Scientist: The lysine that normally carries the lipoyl group marks our site on glycine cleavage system H protein from Alphaproteobacteria.

The target is: MIKYSEDHEWIDLNDDTGTVGISPHAIEQLGDIVFVELPDVGINVDKGDAVAVFESVKAASDIYSPASGEIIEVNTALLDDLTAITPEAAMDCWLFKVKVSDASDLDDMMDDAAYKAMIA

The starting nanobody is: EVQLLESGGGLVQPGGSLRLSCAASGFTFSKNEMYWVRQAPGKGPEWVSTITAFGGRTYYADSVKGRFTISRDNSKNTLYLQMNSLRAEDTAVYYCAKPKYGIIDLDNDYRGQGTLVTVSS

Structure prediction before any mutation:
Amino acid sequence: MIKYSEDHEWIDLNDDTGTVGISPHAIEQLGDIVFVELPDVGINVDKGDAVAVFESVKAASDIYSPASGEIIEVNTALLDDLTAITPEAAMDCWLFKVKVSDASDLDDMMDDAAYKAMIA
Amino acid sequence: EVQLLESGGGLVQPGGSLRLSCAASGFTFSKNEMYWVRQAPGKGPEWVSTITAFGGRTYYADSVKGRFTISRDNSKNTLYLQMNSLRAEDTAVYYCAKPKYGIIDLDNDYRGQGTLVTVSS
């Protein structure tokens, strides 16, 4: 099940591994992406920490981790073609995987319907 | 609560320099991305520059690259914008801003009252 934060991150938690990306809405707000910086594998982060950056032609924004844990994988293939990062592809453009230390971090997160209501 | 107060604007000749400051309070400054946005008369807001919390990276709009430098002093909760080689098109009200949610939203993010920069002969 995919959950969304108020900060426009999505997380897909399977066992204790959370796959994290940003929502179609977030990509729409940023526009055309020209630079992405991903976190280093092996660092430990707290829920709400800035862990990545997106730069577009009209903005640059921190991306925050929705959950505490260790960064265990980053999507380096994403960097090969930044033009593929579109609102339509957002759910396929994962950024990193976190080994979540406390699944209750997701308790305040939204399902798809609640998130769509927030951004309407 | 979140409070942002810009200063340092004024009238300057083309080619001149100004340094803007922004005093921040009501949040953990060092853990937050900060940015500058400007609004020229009759125009919508334009993103100028960002300094991230992640890695302390700096990013600039193409229109200001090489002329402007964003910086911050986390011990003083202060954001800066050094503006060099100013041009008439840089004339605007400059706002210090903080994202309300994770992604920059120029219309709805926190910002101060702004400081006017006028570049004219």

Colleague: Every structure and outcome here is computed, not measured. Numbering runs sequentially along each chain, without an antibody scheme.

Scientist: Each design mutates the best nanobody so far. If I introduce T52I, does binding go down?

Colleague: Yes, predicted binding drops sharply. Thr52 in CDR2 rests against the target's Val53 and Asp62. Isoleucine yields no reliable pose, perhaps because it is too bulky and greasy beside that aspartate.

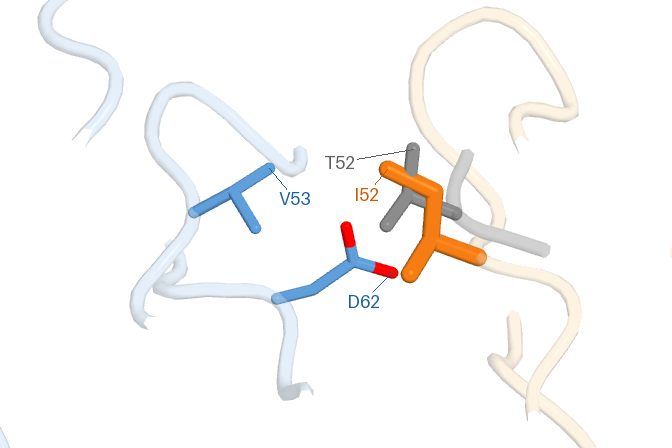
T52I near Val53 and Asp62, with the old side chain gray, the new one orange and target residues blue. The close-ups each come from a single predicted structure, whose polar contacts are dashed; only those that persist from model to model count as bonds in the text.

Scientist: Does T52H strengthen or weaken the complex?

Colleague: It weakens the predicted complex greatly. Again the nanobody cannot be placed with confidence, suggesting little room for a ring beside the target's Val53 and Asp62.

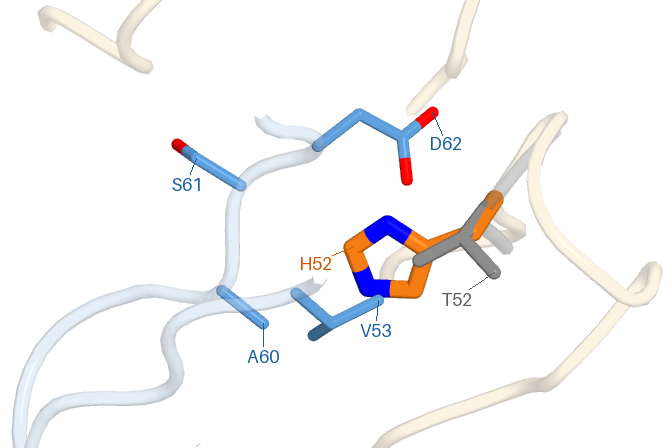
T52H with target Val53, Ala60, Ser61 and Asp62.

Scientist: I only have budget for improved binding. Does T50I+F54L qualify?

Colleague: It doesn't; predicted binding goes down. In CDR2, Ile50 touches the target's Ala59 and Ala60 but lacks threonine's hydrogen bond to the Ala60 backbone. Leu54 still covers target residues Ala50 to Val53, but loses phenylalanine's reach to Glu37, Leu38 and Pro39, and its backbone bond to Asp62. Either mutation could be responsible.

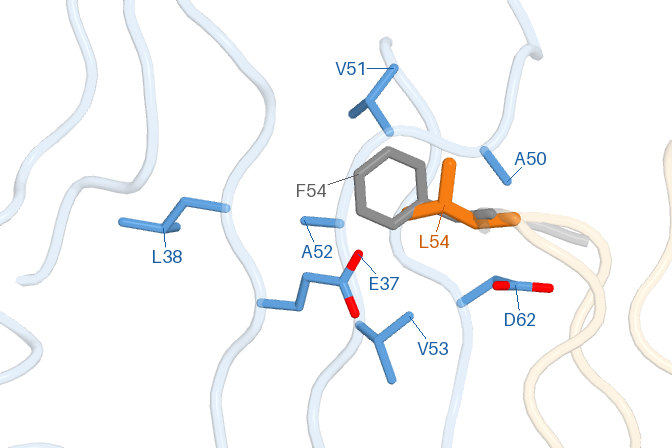
F54L with target Glu37, Leu38, Ala50 to Val53 and Asp62.

Scientist: Would G55R tighten or loosen the grip?

Colleague: Tighten it, the predictions say. Gly55 in CDR2 has no lasting contact, whereas arginine forms salt bridges with the target's Glu37 and Asp40. A long, positive side chain seems to suit this acidic patch. G55R is carried forward.

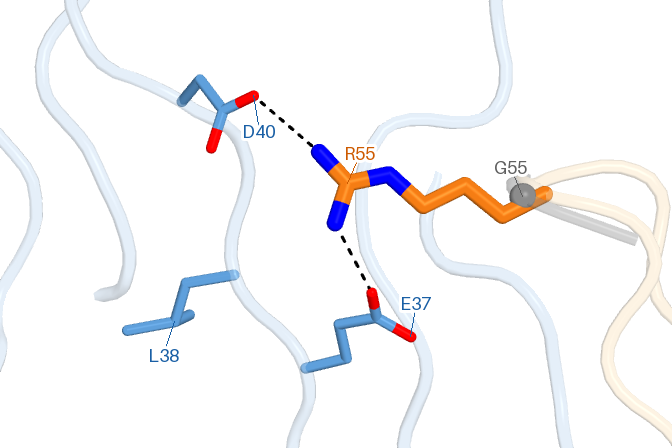
G55R with target Glu37, Leu38 and Asp40.

Scientist: Any binding penalty from T52S?

Colleague: None; it's a predicted bonus. Threonine's packing against the target's Val53 and Asp62 gives way to a serine hydrogen bond with Asp62. Shedding the methyl may let the hydroxyl orient better. The binder's Thr50 also bonds to the target's Ala60 backbone, though binder Phe54 loses its bond to Asp62. T52S stays.

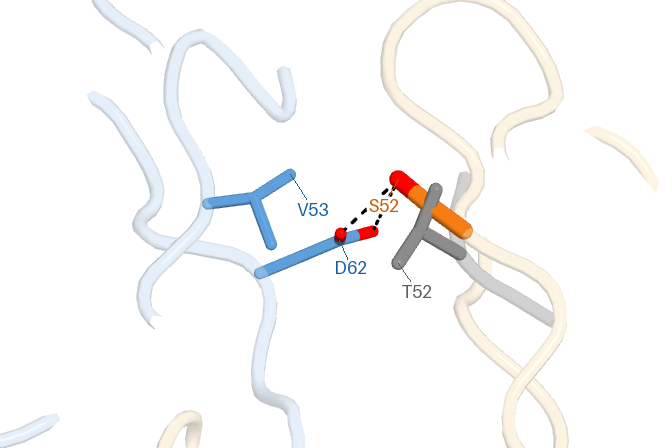
T52S with target Val53 and Asp62.

Scientist: So if I introduce I103F, does binding go down?

Colleague: Yes, it's predicted to drop. Ile103 in CDR3 nestles against the target's His8, Ala26 and Leu30. Phenylalanine keeps those and adds Ile22, Ser61 and Ile63, so the contacts don't explain the loss.

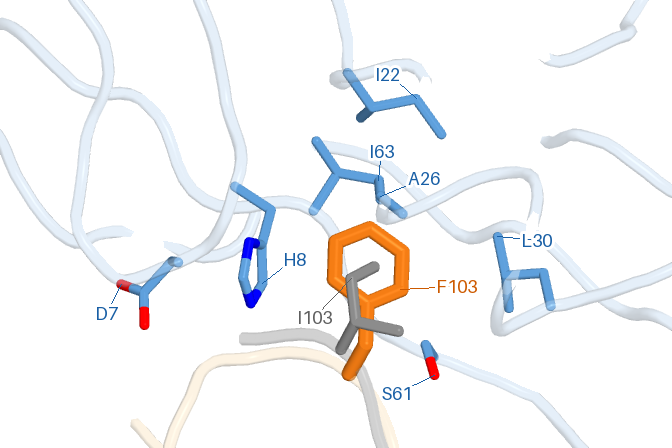
I103F with target His8, Ile22, Ala26, Leu30, Ser61 and Ile63.

Scientist: Does E33A+G102L strengthen or weaken the complex?

Colleague: It weakens the modelled complex severely. In CDR1, Ala33 removes a negative charge near the target's Asp62, but also glutamate's hydrogen bond to that residue's backbone. In CDR3, Leu102 trades glycine's backbone bond to target Asp7 for packing against Asp7, Glu9 and Ile63, while neighbouring Ile103 leaves target His8. This design alone cannot separate the two mutations.

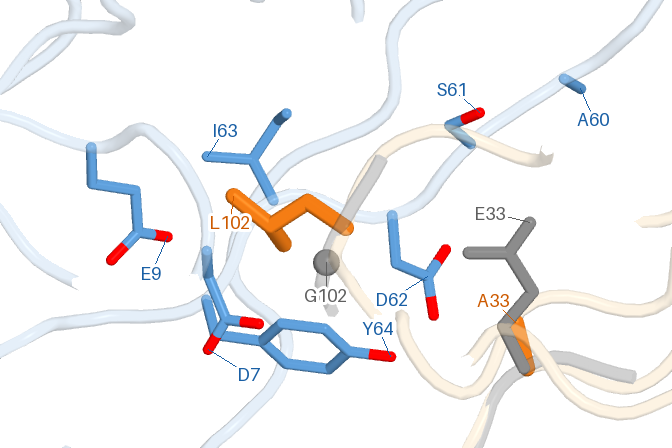
E33A+G102L with target Asp7, Glu9, Asp62 and Ile63.

Scientist: Does S30N earn a place in my budget?

Colleague: It doesn't; predicted binding is about flat. Neither serine nor asparagine at this CDR1 position keeps in touch with the target.

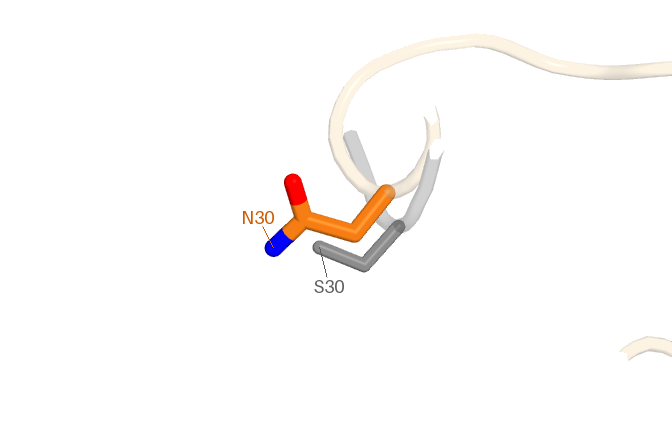
S30N, with no target residue near enough to draw.

Scientist: Would G102L alone tighten or loosen the grip?

Colleague: Loosen it greatly, by prediction, so it needs no help from E33A. The backbone bond to target Asp7 survives, and leucine meets Asp7, Ile63 and Tyr64, but binder Ile103 again loses target His8. A side chain here probably displaces the loop.

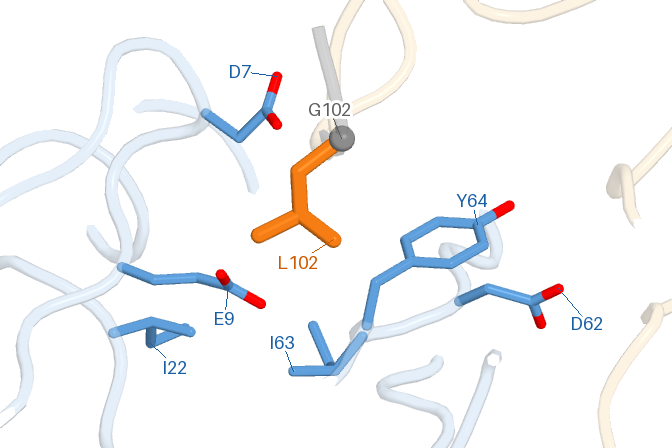
G102L with target Asp7, Ile63 and Tyr64.

Scientist: Any penalty from T50L+G102S?

Colleague: Yes, a large predicted penalty. Leu50 loses the hydrogen bond to target Ala60. Ser102 keeps the bond to target Asp7, touches Tyr64 and bonds to the Asp62 backbone, yet binder Ile103 parts from target His8. Even serine may be too large, though T50L could contribute.

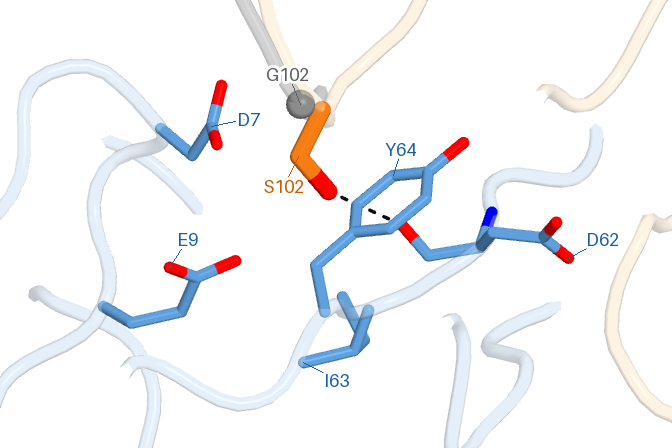
G102S with target Asp7, Asp62 and Tyr64.

Scientist: If I introduce Y59F+D105N, does binding go down?

Colleague: No, predicted binding goes up. Phe59 in CDR2 lies against the target's Phe35, Val53, Glu55 and Ala60, as tyrosine does. Position 105 in CDR3 only grazes target Gln29 either way. The binder's Glu33 gains a backbone hydrogen bond to target Tyr64. Removing a hydroxyl from a largely nonpolar patch might help, as might removing negative charge near an acidic target, but neither is isolated. Both join the best design so far.

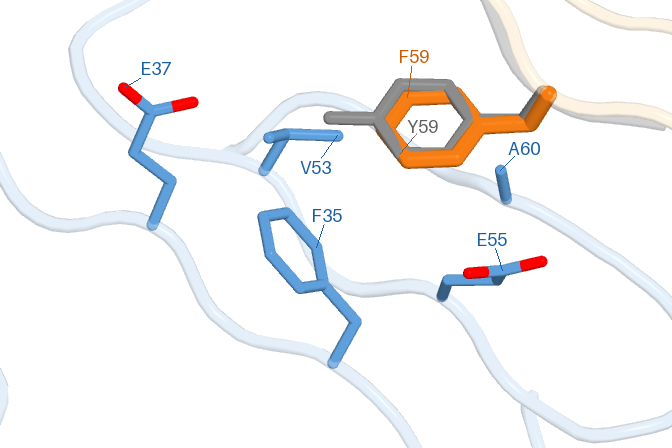
Y59F with target Phe35, Val53, Glu55 and Ala60.

Scientist: Does S52Y+I104D strengthen or weaken the complex?

Colleague: It's expected to weaken it drastically, and no dependable pose emerges. Ser52 normally bonds to target Asp62, while Ile104 in CDR3 covers target Ala60 and bonds through its backbone to Ser61. Tyrosine may overfill the first spot, and aspartate may bury a charge at the second.

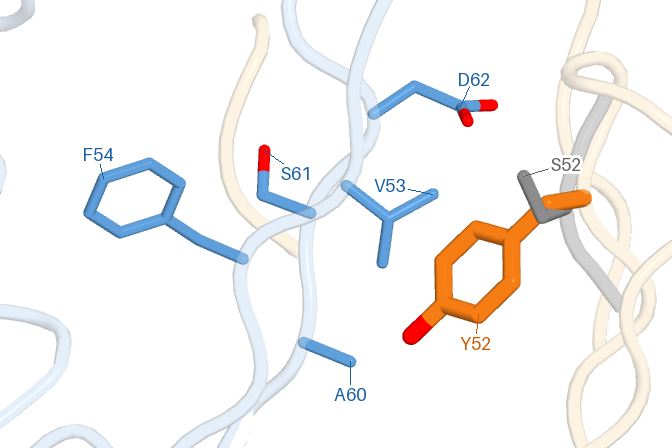
S52Y with target Val53, Ala60, Ser61 and Asp62.

Scientist: Does F54Y+I104L qualify for my budget?

Colleague: It doesn't; computed binding falls steeply. Tyr54 hydrogen-bonds to the target's Leu38 backbone but stops packing against Leu38 and Pro39. Leu104 keeps isoleucine's contacts and adds packing with target Ala59 and Ser61, while binder Glu33 loses its bond to target Tyr64. These shifts don't readily explain so large a fall.

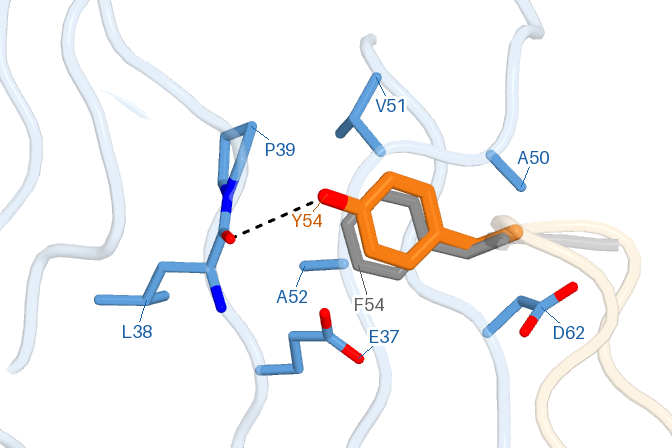
F54Y with target Glu37, Leu38, Pro39 and Ala50 to Ala52.

Scientist: Would Y101G tighten or loosen the grip?

Colleague: Loosen it, in the model. Tyr101 in CDR3 leans on the target's Glu6, whereas glycine merely brushes Glu6 and Asp7. Binder Phe54 also loses target Leu38. Removing the ring probably costs packing and may make the loop floppier.

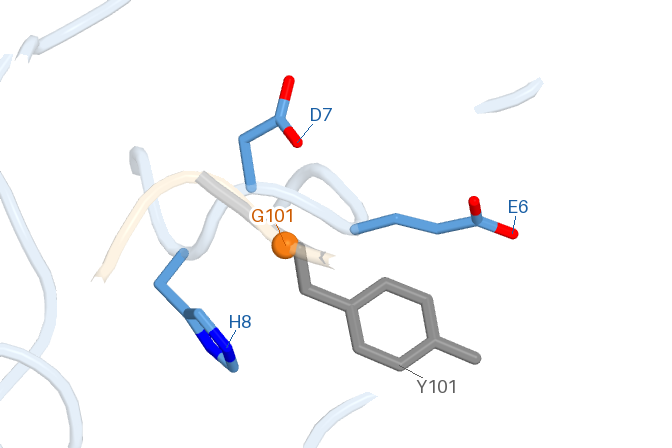
Y101G with target Glu6, Asp7 and His8.

Scientist: Any binding penalty from F59N+G102S?

Colleague: Yes, a heavy one is predicted. Asn59 hydrogen-bonds to target Glu55 but gives up Phe35 and Val53, although binder Arg57 picks up Phe35 and Glu55. Ser102 again reaches target Asp62 and Tyr64 as binder Ile103 loses target His8. Both mutations plausibly hurt.

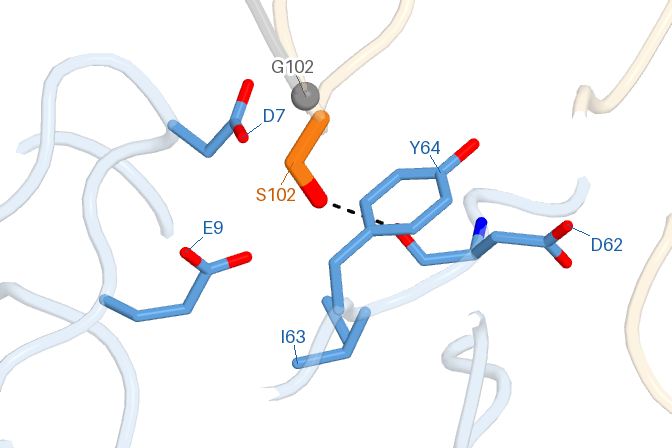
G102S with target Asp7, Glu9, Asp62, Ile63 and Tyr64.

Scientist: If I introduce F54R+I103Y, does binding go down?

Colleague: Yes, predicted binding plunges, with no trustworthy pose to inspect. The binder's Phe54 and Ile103 both occupy largely nonpolar patches, which may not accept a charge or a bigger, hydroxyl-bearing ring.

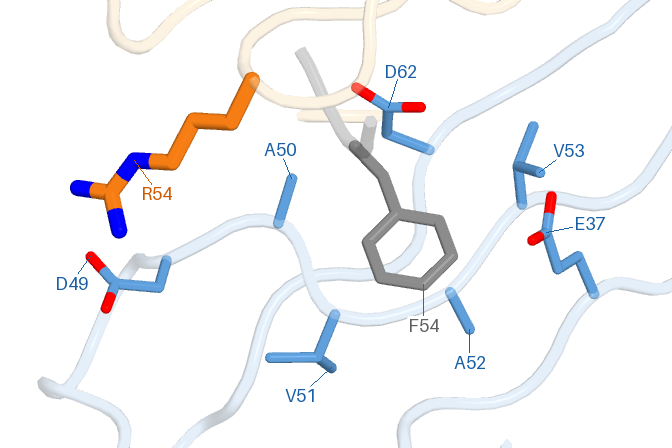
F54R laid onto the earlier design's pose, with target Glu37, Asp49 to Val53 and Asp62.

Scientist: Does N32I+F54V strengthen or weaken the complex?

Colleague: Neither, likely; predicted binding is about level, so the pair isn't kept. Position 32 in CDR1 only skims target Tyr64 either way. Val54 holds target Ala50 to Val53 but loses Glu37 to Pro39. Gains elsewhere may compensate, including another hydrogen bond from binder Glu33 to target Tyr64.

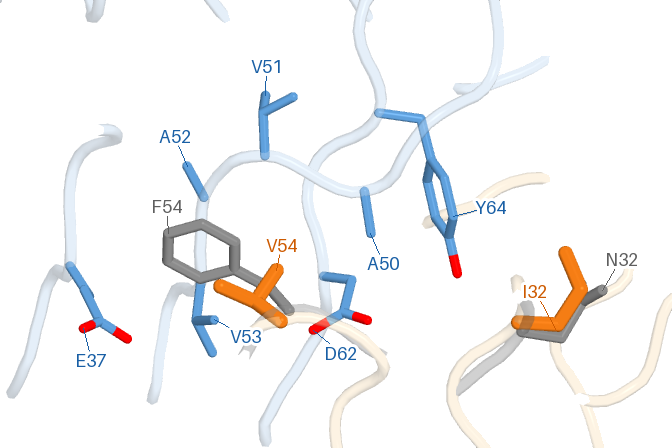
N32I+F54V with target Glu37, Ala50 to Val53 and Tyr64.

Scientist: Which design is best overall?

Colleague: G55R+T52S+Y59F+D105N, whose confidently modelled interface is predicted to be far better than the start's.

Its sequence is: EVQLLESGGGLVQPGGSLRLSCAASGFTFSKNEMYWVRQAPGKGPEWVSTISAFRGRTFYADSVKGRFTISRDNSKNTLYLQMNSLRAEDTAVYYCAKPKYGIINLDNDYRGQGTLVTVSS

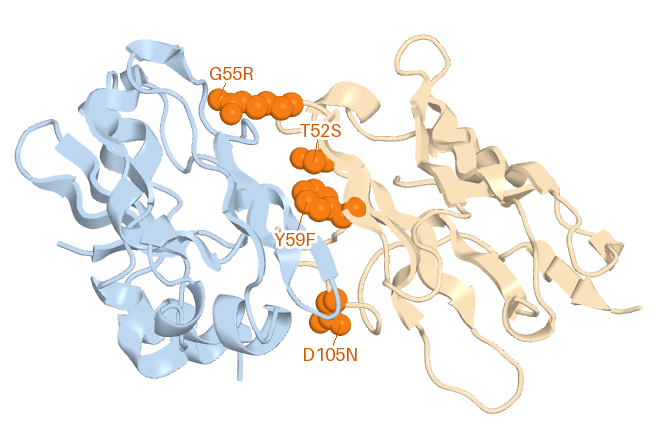
The final complex, target pale blue and binder pale orange, with mutated side chains as orange spheres.

Scientist: So what does this target want from a binder?

Colleague: In CDR2, the predictions favor a small hydrogen-bonding serine at 52 facing target Asp62, and arginine at 55 for target Glu37 and Asp40. They favor nonpolar side chains at 54, where phenylalanine serves and valine passes alongside N32I, and at 59, where phenylalanine comes paired with neutral Asn105. In CDR3 they favor Tyr101's ring, glycine at 102, and isoleucines at 103 and 104.

The binder's Glu33 and Thr50 are worth keeping, though they, like Ile104, change only in paired mutations. The predictions argue against bulk at 52, a side chain at 102 and aromatic rings at 103, even where the replacement adds contacts.